Scientist: The target is fructose-bisphosphate aldolase from Actinomycetota: MSTGKQIRMGRICGPDGRVLMVAMDHAAIGGPMKYLKDPEDAIEAVVEGVPDSLLLTRGMLRHGWRAIPPEVGLILRISGGFTILEGAQEFRDRIISTVEDAMRWGVDGVAVTVKFGHELEGEFIQAVSKIADDCDRWEMPLLIEVMVGLRASSGLTEDDALAVAARSAAELGADMVKIKYPSKGGNLAEVAEGCPVPILVLGGKKAGDDEVLDMVGKAVNEGAMGVTMGRNVWEREDPADFMARIHNLLGRDIARG

The starting nanobody, numbered sequentially, is: QVQLQESGGGLVQAGGSLRLSCAASGQSLDDLIVGWFRQAPGKEREFVALIAWNIGYTYYADSVQGRFTISRDNAETTVYLQMNSLKPEDTAVYYCAARDIFEFTFNEEDSYWGQGTQVTVSS

Here is the predicted structure of the unmutated complex.
Amino acid sequence: MSTGKQIRMGRICGPDGRVLMVAMDHAAIGGPMKYLKDPEDAIEAVVEGVPDSLLLTRGMLRHGWRAIPPEVGLILRISGGFTILEGAQEFRDRIISTVEDAMRWGVDGVAVTVKFGHELEGEFIQAVSKIADDCDRWEMPLLIEVMVGLRASSGLTEDDALAVAARSAAELGADMVKIKYPSKGGNLAEVAEGCPVPILVLGGKKAGDDEVLDMVGKAVNEGAMGVTMGRNVWEREDPADFMARIHNLLGRDIARG
Amino acid sequence: QVQLQESGGGLVQAGGSLRLSCAASGQSLDDLIVGWFRQAPGKEREFVALIAWNIGYTYYADSVQGRFTISRDNAETTVYLQMNSLKPEDTAVYYCAARDIFEFTFNEEDSYWGQGTQVTVSS
Repeated sequence: MSTGKQIRMGRICGPDGRVLMVAMDHAAIGGPMKYLKDPEDAIEAVVEGVPDSLLLTRGMLRHGWRAIPPEVGLILRISGGFTILEGAQEFRDRIISTVEDAMRWGVDGVAVTVKFGHELEGEFIQAVSKIADDCDRWEMPLLIEVMVGLRASSGLTEDDALAVAARSAAELGADMVKIKYPSKGGNLAEVAEGCPVPILVLGGKKAGDDEVLDMVGKAVNEGAMGVTMGRNVWEREDPADFMARIHNLLGRDIARG
Repeated sequence: QVQLQESGGGLVQAGGSLRLSCAASGQSLDDLIVGWFRQAPGKEREFVALIAWNIGYTYYADSVQGRFTISRDNAETTVYLQMNSLKPEDTAVYYCAARDIFEFTFNEEDSYWGQGTQVTVSS
């Protein structure tokens, strides 16, 4: 990894090689969500929990940047291009910004989604390959979020599909991969063993404290570098308190309850 | 987490109407898209209609547009499918489904599915 990518990765990750990243990119799809209506207020609540980095949209950054401490790493979401108003059964991701523009915003990395099993999978891969080339050119860390949509007739397990998707993202040029924790009794260890870059596990659907913390503990024990949490952080009454518990599961000595 | 229970299926003559209900429990529907799918014998499951719960936006398959209406009742946490001008081709098992708005599609792994309710339209 080149010097510029290493320096930027150092802003995204904790000095201990662990990552508590908070994703706040949801409003570009879902509109004025309850806890994201005011970007500054939402970010203020989250940064009290001392995240290593934030995953933001251009809008969240533009309207909320004053609330971001200078030491917090910034990742710009550059894929999307759909909302819940699209009305389609399957949402189509598009690249909606460039790596050069992300650099002008002063971010430390960029994030894109690839949807494996989608009928347009090849088009997503092709678009992200161009982003990966630009990330290498400009020494910008690339976070690829992988999603899988297995047809019932595939015969593949979720673990097998996630392993393929995570490895494919690394082959495309991801510096980090963001994926779901396997559902239905799955295990992340095989996915992590086959992936030559760090894995961050997303929080997904809102769940209770114990369920989320159990998932985080398992993910770290099974080879995840850390987590990328969204609604499971900022939709709680005390986000900072919950994040302290996540920090403790990452091996950090943050005493908050 | 989300439990879905369909009701309202049955036998109806062509040109008739039925109202399907999908009662949800277990957690808030605020960030969910709720939809109806149907599967006729020997055919693949097909999309019928969906509603984005929080904002009430609806979308319909071409084959049912103008005849079917999807709606919601916030107080009862229930989604309805009003089916008018029914045709024999509408005969199928109808499934209620819910997915997170941040998933890219309805699927067996990440979506919630009901058990289905039979609709039979006689000629």

Every structure and binding effect here is computed rather than measured.

Binder Phe104 hydrogen-bonds to target Phe91 and contacts Lys115, His118 and Met147 through Gly149, while binder Thr105 bonds to Glu90. Is binding impaired by F104P and T105K?

Colleague: Yes, predicted binding is impaired. Lys105 bonds to the target backbone, but Pro104 keeps only Lys115 and Met147. Proline lacks both the aromatic ring and a backbone NH, which probably matters.

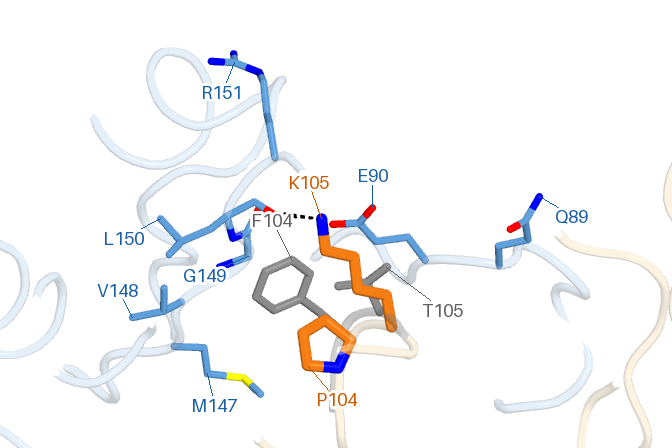
F104P and T105K near target Glu90 and Met147, with old side chains gray, new ones orange and target residues blue. In every panel, a dashed line is a polar contact in that particular model; some don't hold up in repeat predictions, and the text doesn't count them.

Scientist: Binder Arg99 bonds to target Gln89, and binder Phe102 nestles against His26, Ile29, Met33 and Arg231. I'm worried R99V and F102D might wreck binding. Should I be?

Colleague: Yes, binding is predicted to worsen sharply. No reliable binding arrangement emerges, perhaps because aspartate brings charge into a largely hydrophobic patch.

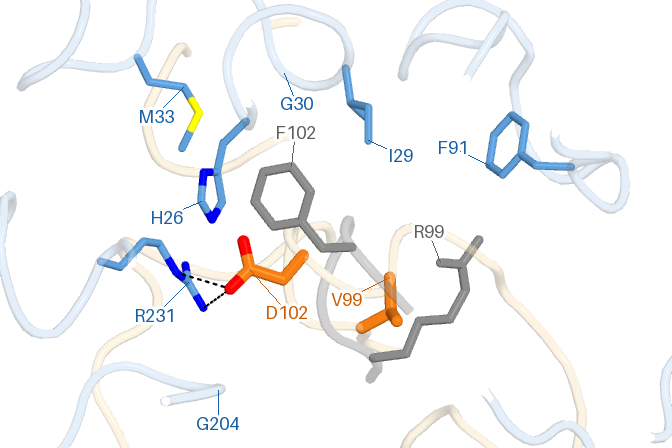
R99V and F102D near target His26, Ile29 and Met33.

Scientist: Binder Asn54 has no stable contact, and Tyr112 rests on target Lys205. How's binding affected by N54R and Y112E?

Colleague: Positively, in the prediction, so this becomes the parent. Arg54 reaches the backbone of target Gly30, a hydrogen bond that may outweigh the contact Glu112 gives up.

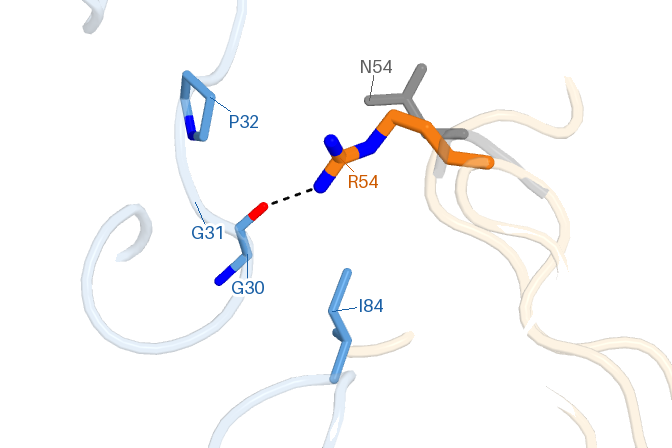
N54R near target Gly30.

Scientist: Binder Tyr57 touches target Leu85 and Gly87, while binder Asn107 lacks a steady partner. Is the interaction likely to be reinforced by Y57H and N107R?

Colleague: Yes, likely reinforced, and both carry forward. His57 keeps the backbone bond to Leu85, Arg107 bonds to target Gly149 and Leu150, and binder Glu103 gains a salt bridge to Lys180. These added polar links may explain it.

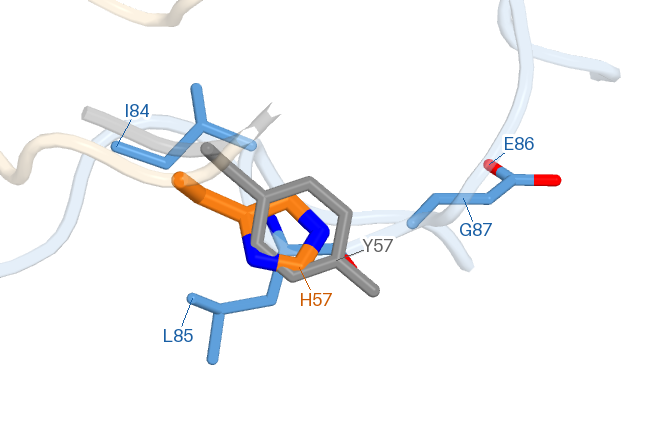
Y57H near target Leu85 and Gly87.

Scientist: Binder Ala52 makes no lasting contact, and Ile101 meets target Ile84. Could A52L and I101W give a tighter hold?

Colleague: No, a much looser predicted hold. Both touch Ile84, and Trp101 adds target Ile29, Gly30 and Met33, but binder Arg99, Phe102 and Phe104 lose contacts. The bulk probably crowds them.

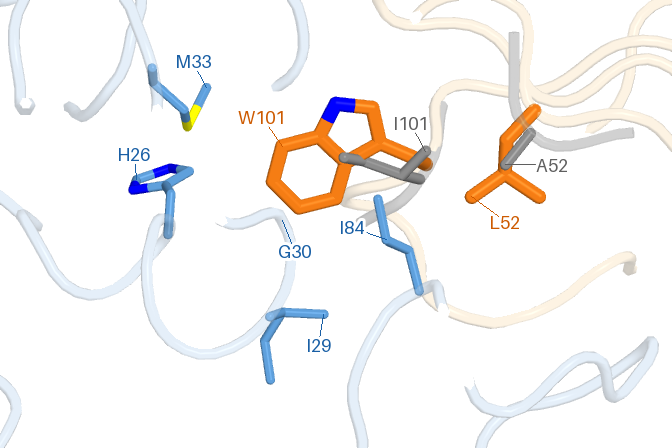
A52L and I101W near target Ile29 and Ile84.

Scientist: Binder Asp31 salt-bridges target Arg231, which binder Phe102 also touches. If the parent acquires D31N and F102L, which direction would binding move?

Colleague: Steeply downward, most likely. Asn31 trades the bridge for a hydrogen bond to target Glu235, and Leu102 loses target Met33. Lost charge pairing and thinner packing could both contribute.

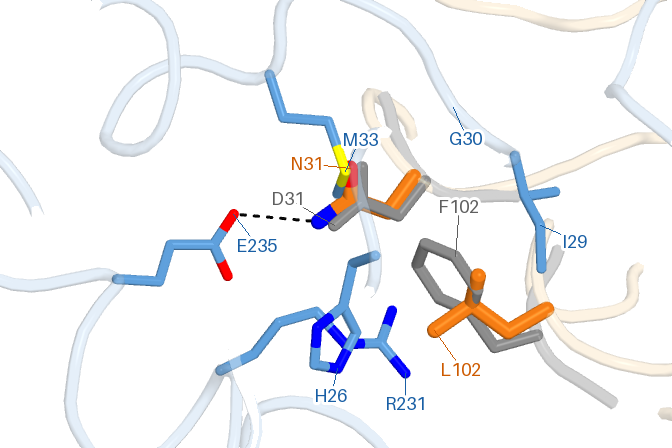
D31N and F102L near target Met33, Arg231 and Glu235.

Scientist: Binder His57 bonds to target Leu85, and binder Asp110 pairs with Lys180. Is binding impaired by H57Y and D110Y?

Colleague: Yes, modelled binding is impaired. Tyr57 touches Leu85 without the bond, Tyr110 finds no steady partner, and the binder shifts. Losing the salt bridge is a plausible cause.

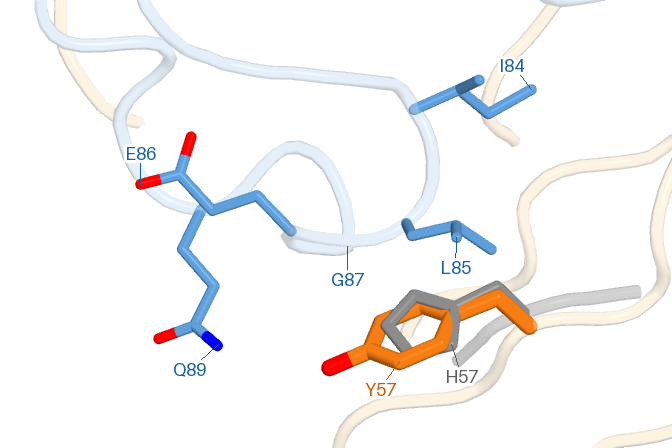
H57Y near target Leu85.

Scientist: Binder Asp31 and Ile101 meet target Arg231 and Ile84, respectively. Should I worry that D31I and I101P might wreck binding?

Colleague: Binding is predicted to worsen, yes. Ile31 leans on target Met33 and Pro101 retains Ile84, so the missing salt bridge or a constrained loop may be responsible.

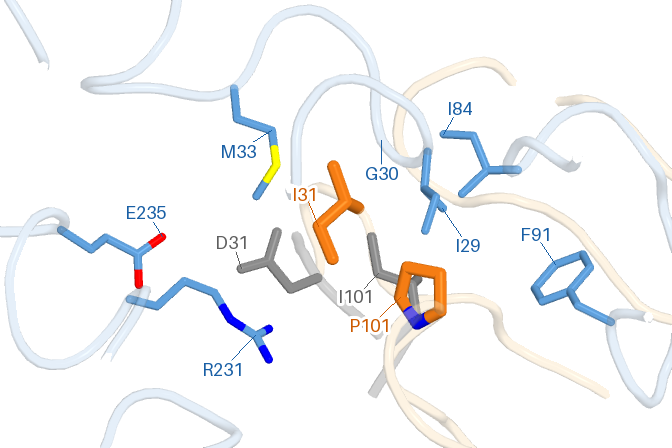
D31I and I101P near target Met33, Ile84 and Arg231.

Scientist: Binder His57 and Arg99 bond to the target backbone at Leu85 and Gln89. How's binding affected by H57W and R99Y?

Colleague: Negatively, by prediction. Trp57 preserves its bond, but Tyr99 only grazes target Ala88 and Gln89, and binder Glu103 loses its bridge. Those polar losses probably hurt.

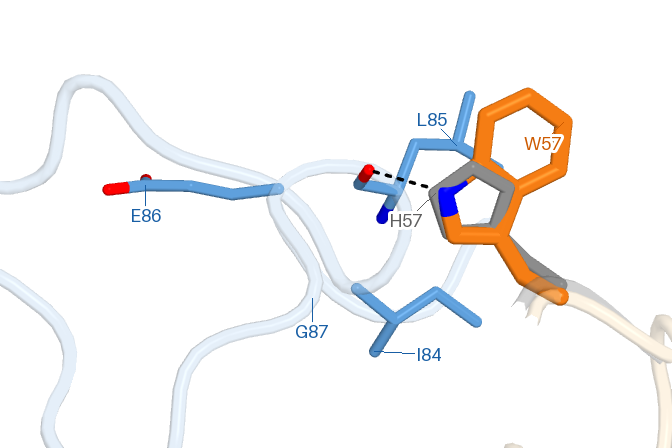
H57W near target Leu85.

Scientist: Binder Ile55 covers target Ile84 and Leu85, and binder Tyr59 lies along Gly87, Ala88 and Gln89. Are I55A and Y59M likely to reinforce the interaction?

Colleague: No, they likely undermine it. Ala55 loses Leu85, Met59 loses Ala88, and binder Asp31 loses its bridge. Smaller side chains seem to cover this target loop less well.

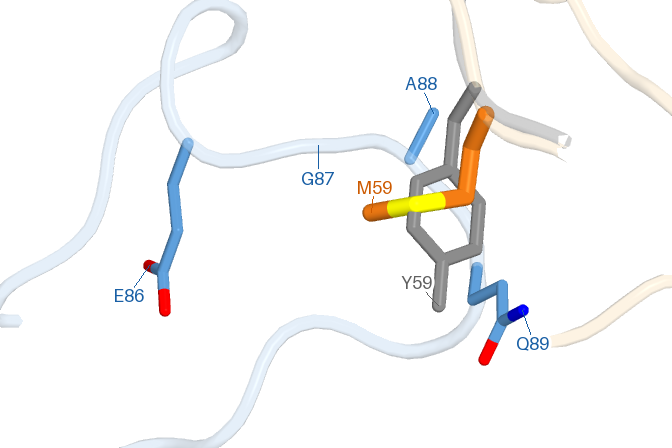
Y59M near target Gly87, Ala88 and Gln89.

Scientist: Binder Asp31 and Asp100 both salt-bridge target Arg231. Could D31E and D100T tighten the hold?

Colleague: No, the expected hold is far looser. Glu31 lies against target Met33, and Thr100 offers Arg231 only a hydrogen bond. Both bridges vanish although glutamate remains acidic, suggesting that geometry matters alongside charge.

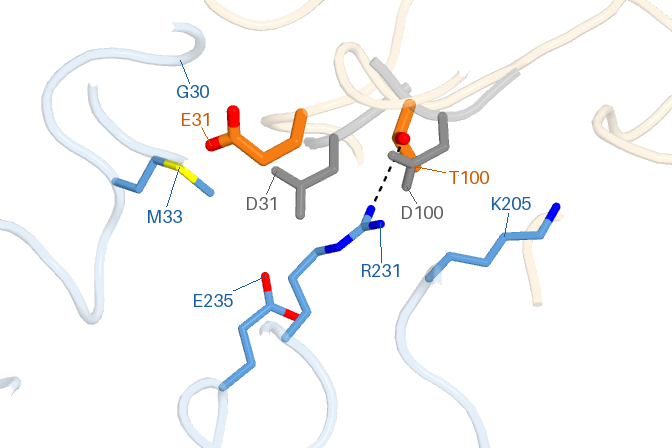
D31E and D100T near target Met33 and Arg231.

Scientist: Binder Arg107 bonds to target Gly149 and Leu150, while binder Glu108 has no consistent contact. If the parent takes on R107Y and E108D, which way would binding move?

Colleague: Upward, most likely, making this the parent. Tyr107 lies against target Arg151, a surface that may suit an aromatic ring. Yet Asp108 approaches like-charged target Glu158, and binder Glu103 loses its bridge, so the contacts explain the gain only partly.

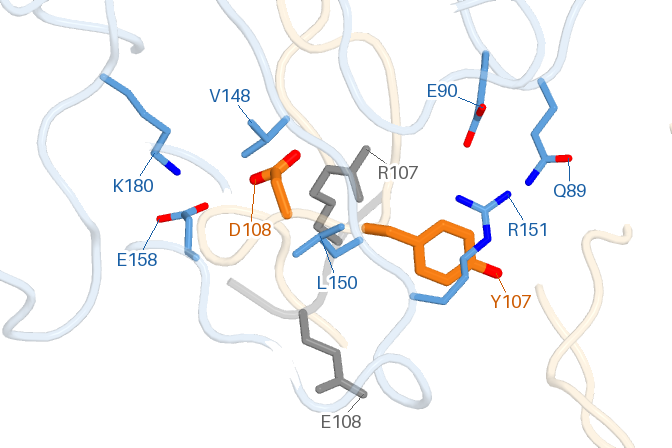
R107Y and E108D near target Arg151 and Glu158.

Scientist: Binder His57 and Tyr107 now contact target Leu85 and Arg151. Is binding impaired by H57Y and Y107P?

Colleague: Yes, severely, in the prediction. Tyr57 keeps the Leu85 contacts, but Pro107 disengages and binder Thr105 loses its bond to target Glu90. Proline may distort the CDR3 loop.

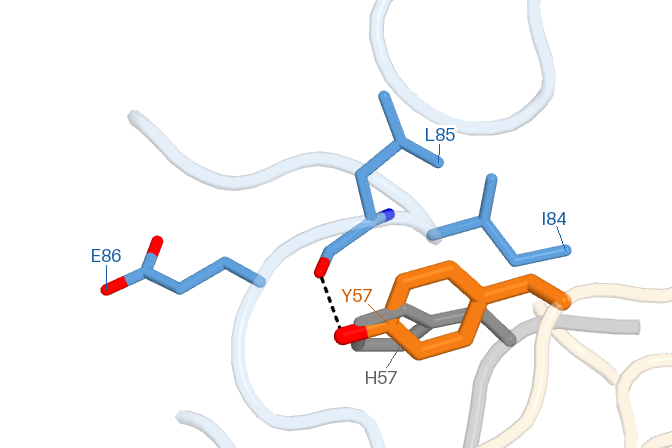
H57Y near target Ile84 and Leu85.

Scientist: Binder Asp31 pairs with target Arg231, and binder Phe104 fills the site around His118 and Met147. I'm worried D31N and F104E might wreck binding. Should I be?

Colleague: Yes, binding is predicted to worsen greatly. Asn31 again switches to target Glu235. Glu104 salt-bridges target Lys115 but loses Glu90, His118, Val148 and Gly149, so the new bridge apparently cannot repay the combined losses.

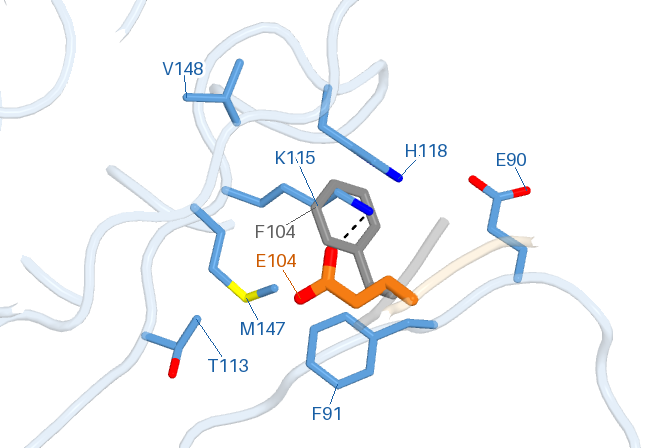
F104E near target Lys115, His118 and Met147.

Scientist: Binder Tyr59 spans target Gly87 through Gln89, and binder Ile101 touches Ile84. How's binding affected by Y59I and I101V?

Colleague: Negatively, as modelled. Val101 keeps Ile84 and adds target Phe91, but Ile59 reaches only Gly87, and binder Phe104 loses its backbone bond. Either loss could account for the decline.

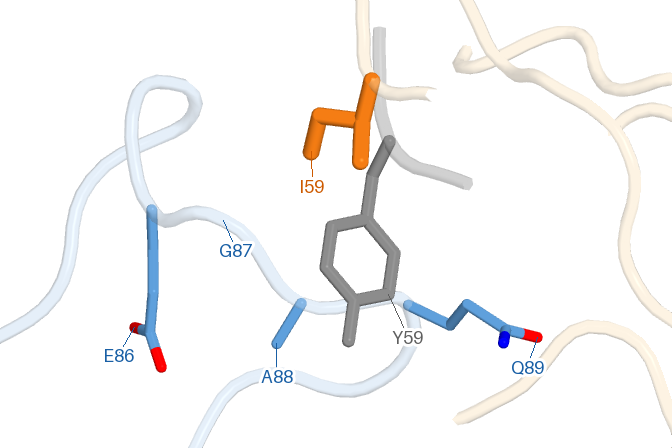
Y59I near target Gly87 and Gln89.

Scientist: Binder Thr105 bonds to target Glu90, and binder Asp110 engages Lys180 and Ser183. Is the interaction likely to be reinforced by T105K and D110Y?

Colleague: No, likely undermined. Lys105 merely brushes Glu90 despite their opposite charges, and Tyr110 holds nothing steadily. Short polar side chains probably fit these partners better.

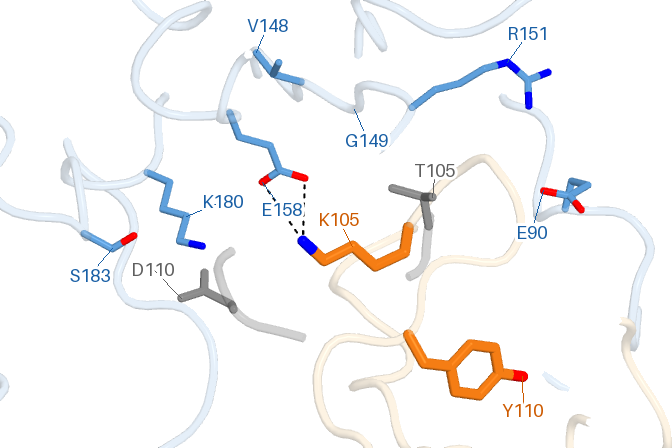
T105K and D110Y near target Glu90, Lys180 and Ser183.

Scientist: Which design comes out best?

Colleague: The one carrying N54R, Y57H, N107Y, E108D and Y112E, predicted to bind far better than the start, with a confidently modelled interface: QVQLQESGGGLVQAGGSLRLSCAASGQSLDDLIVGWFRQAPGKEREFVALIAWRIGHTYYADSVQGRFTISRDNAETTVYLQMNSLKPEDTAVYYCAARDIFEFTFYDEDSEWGQGTQVTVSS

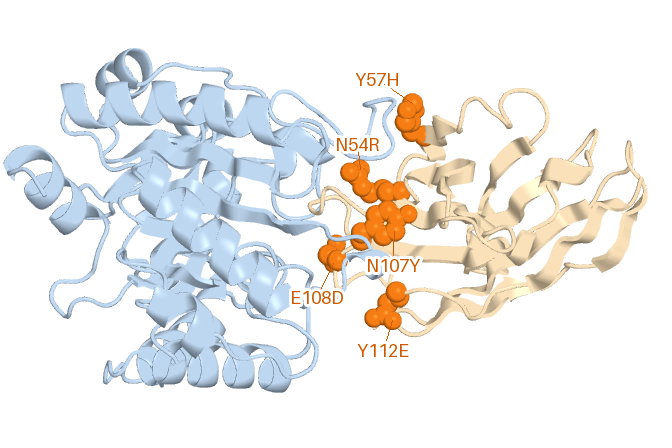
The final complex, with the target pale blue, the binder pale orange and side chains differing from the start as orange spheres.

Scientist: What does this target want from a binder?

Colleague: The predictions favor a hydrophobic CDR3 core: Ile101 on target Ile84, Phe102 against target Ile29 and Met33, and Phe104 among target Lys115, His118 and Met147. Around it, they favor short acids, with Asp31 and Asp100 facing target Arg231 and Asp110 facing target Lys180. Binder Ile55 and Tyr59 cover the target loop from Ile84 to Glu90, while binder His57, Arg99 and Thr105 hydrogen-bond to it.

The predicted gains accompany new contacts from previously idle binder positions, arginine at 54 and arginine or tyrosine at 107, though paired edits leave individual credit uncertain. The predictions disfavor prolines at the CDR3 positions tried, acids replacing the core phenylalanines, added bulk at 52 and 101 together, trimming 55 or 59, and giving up the aspartate salt bridges.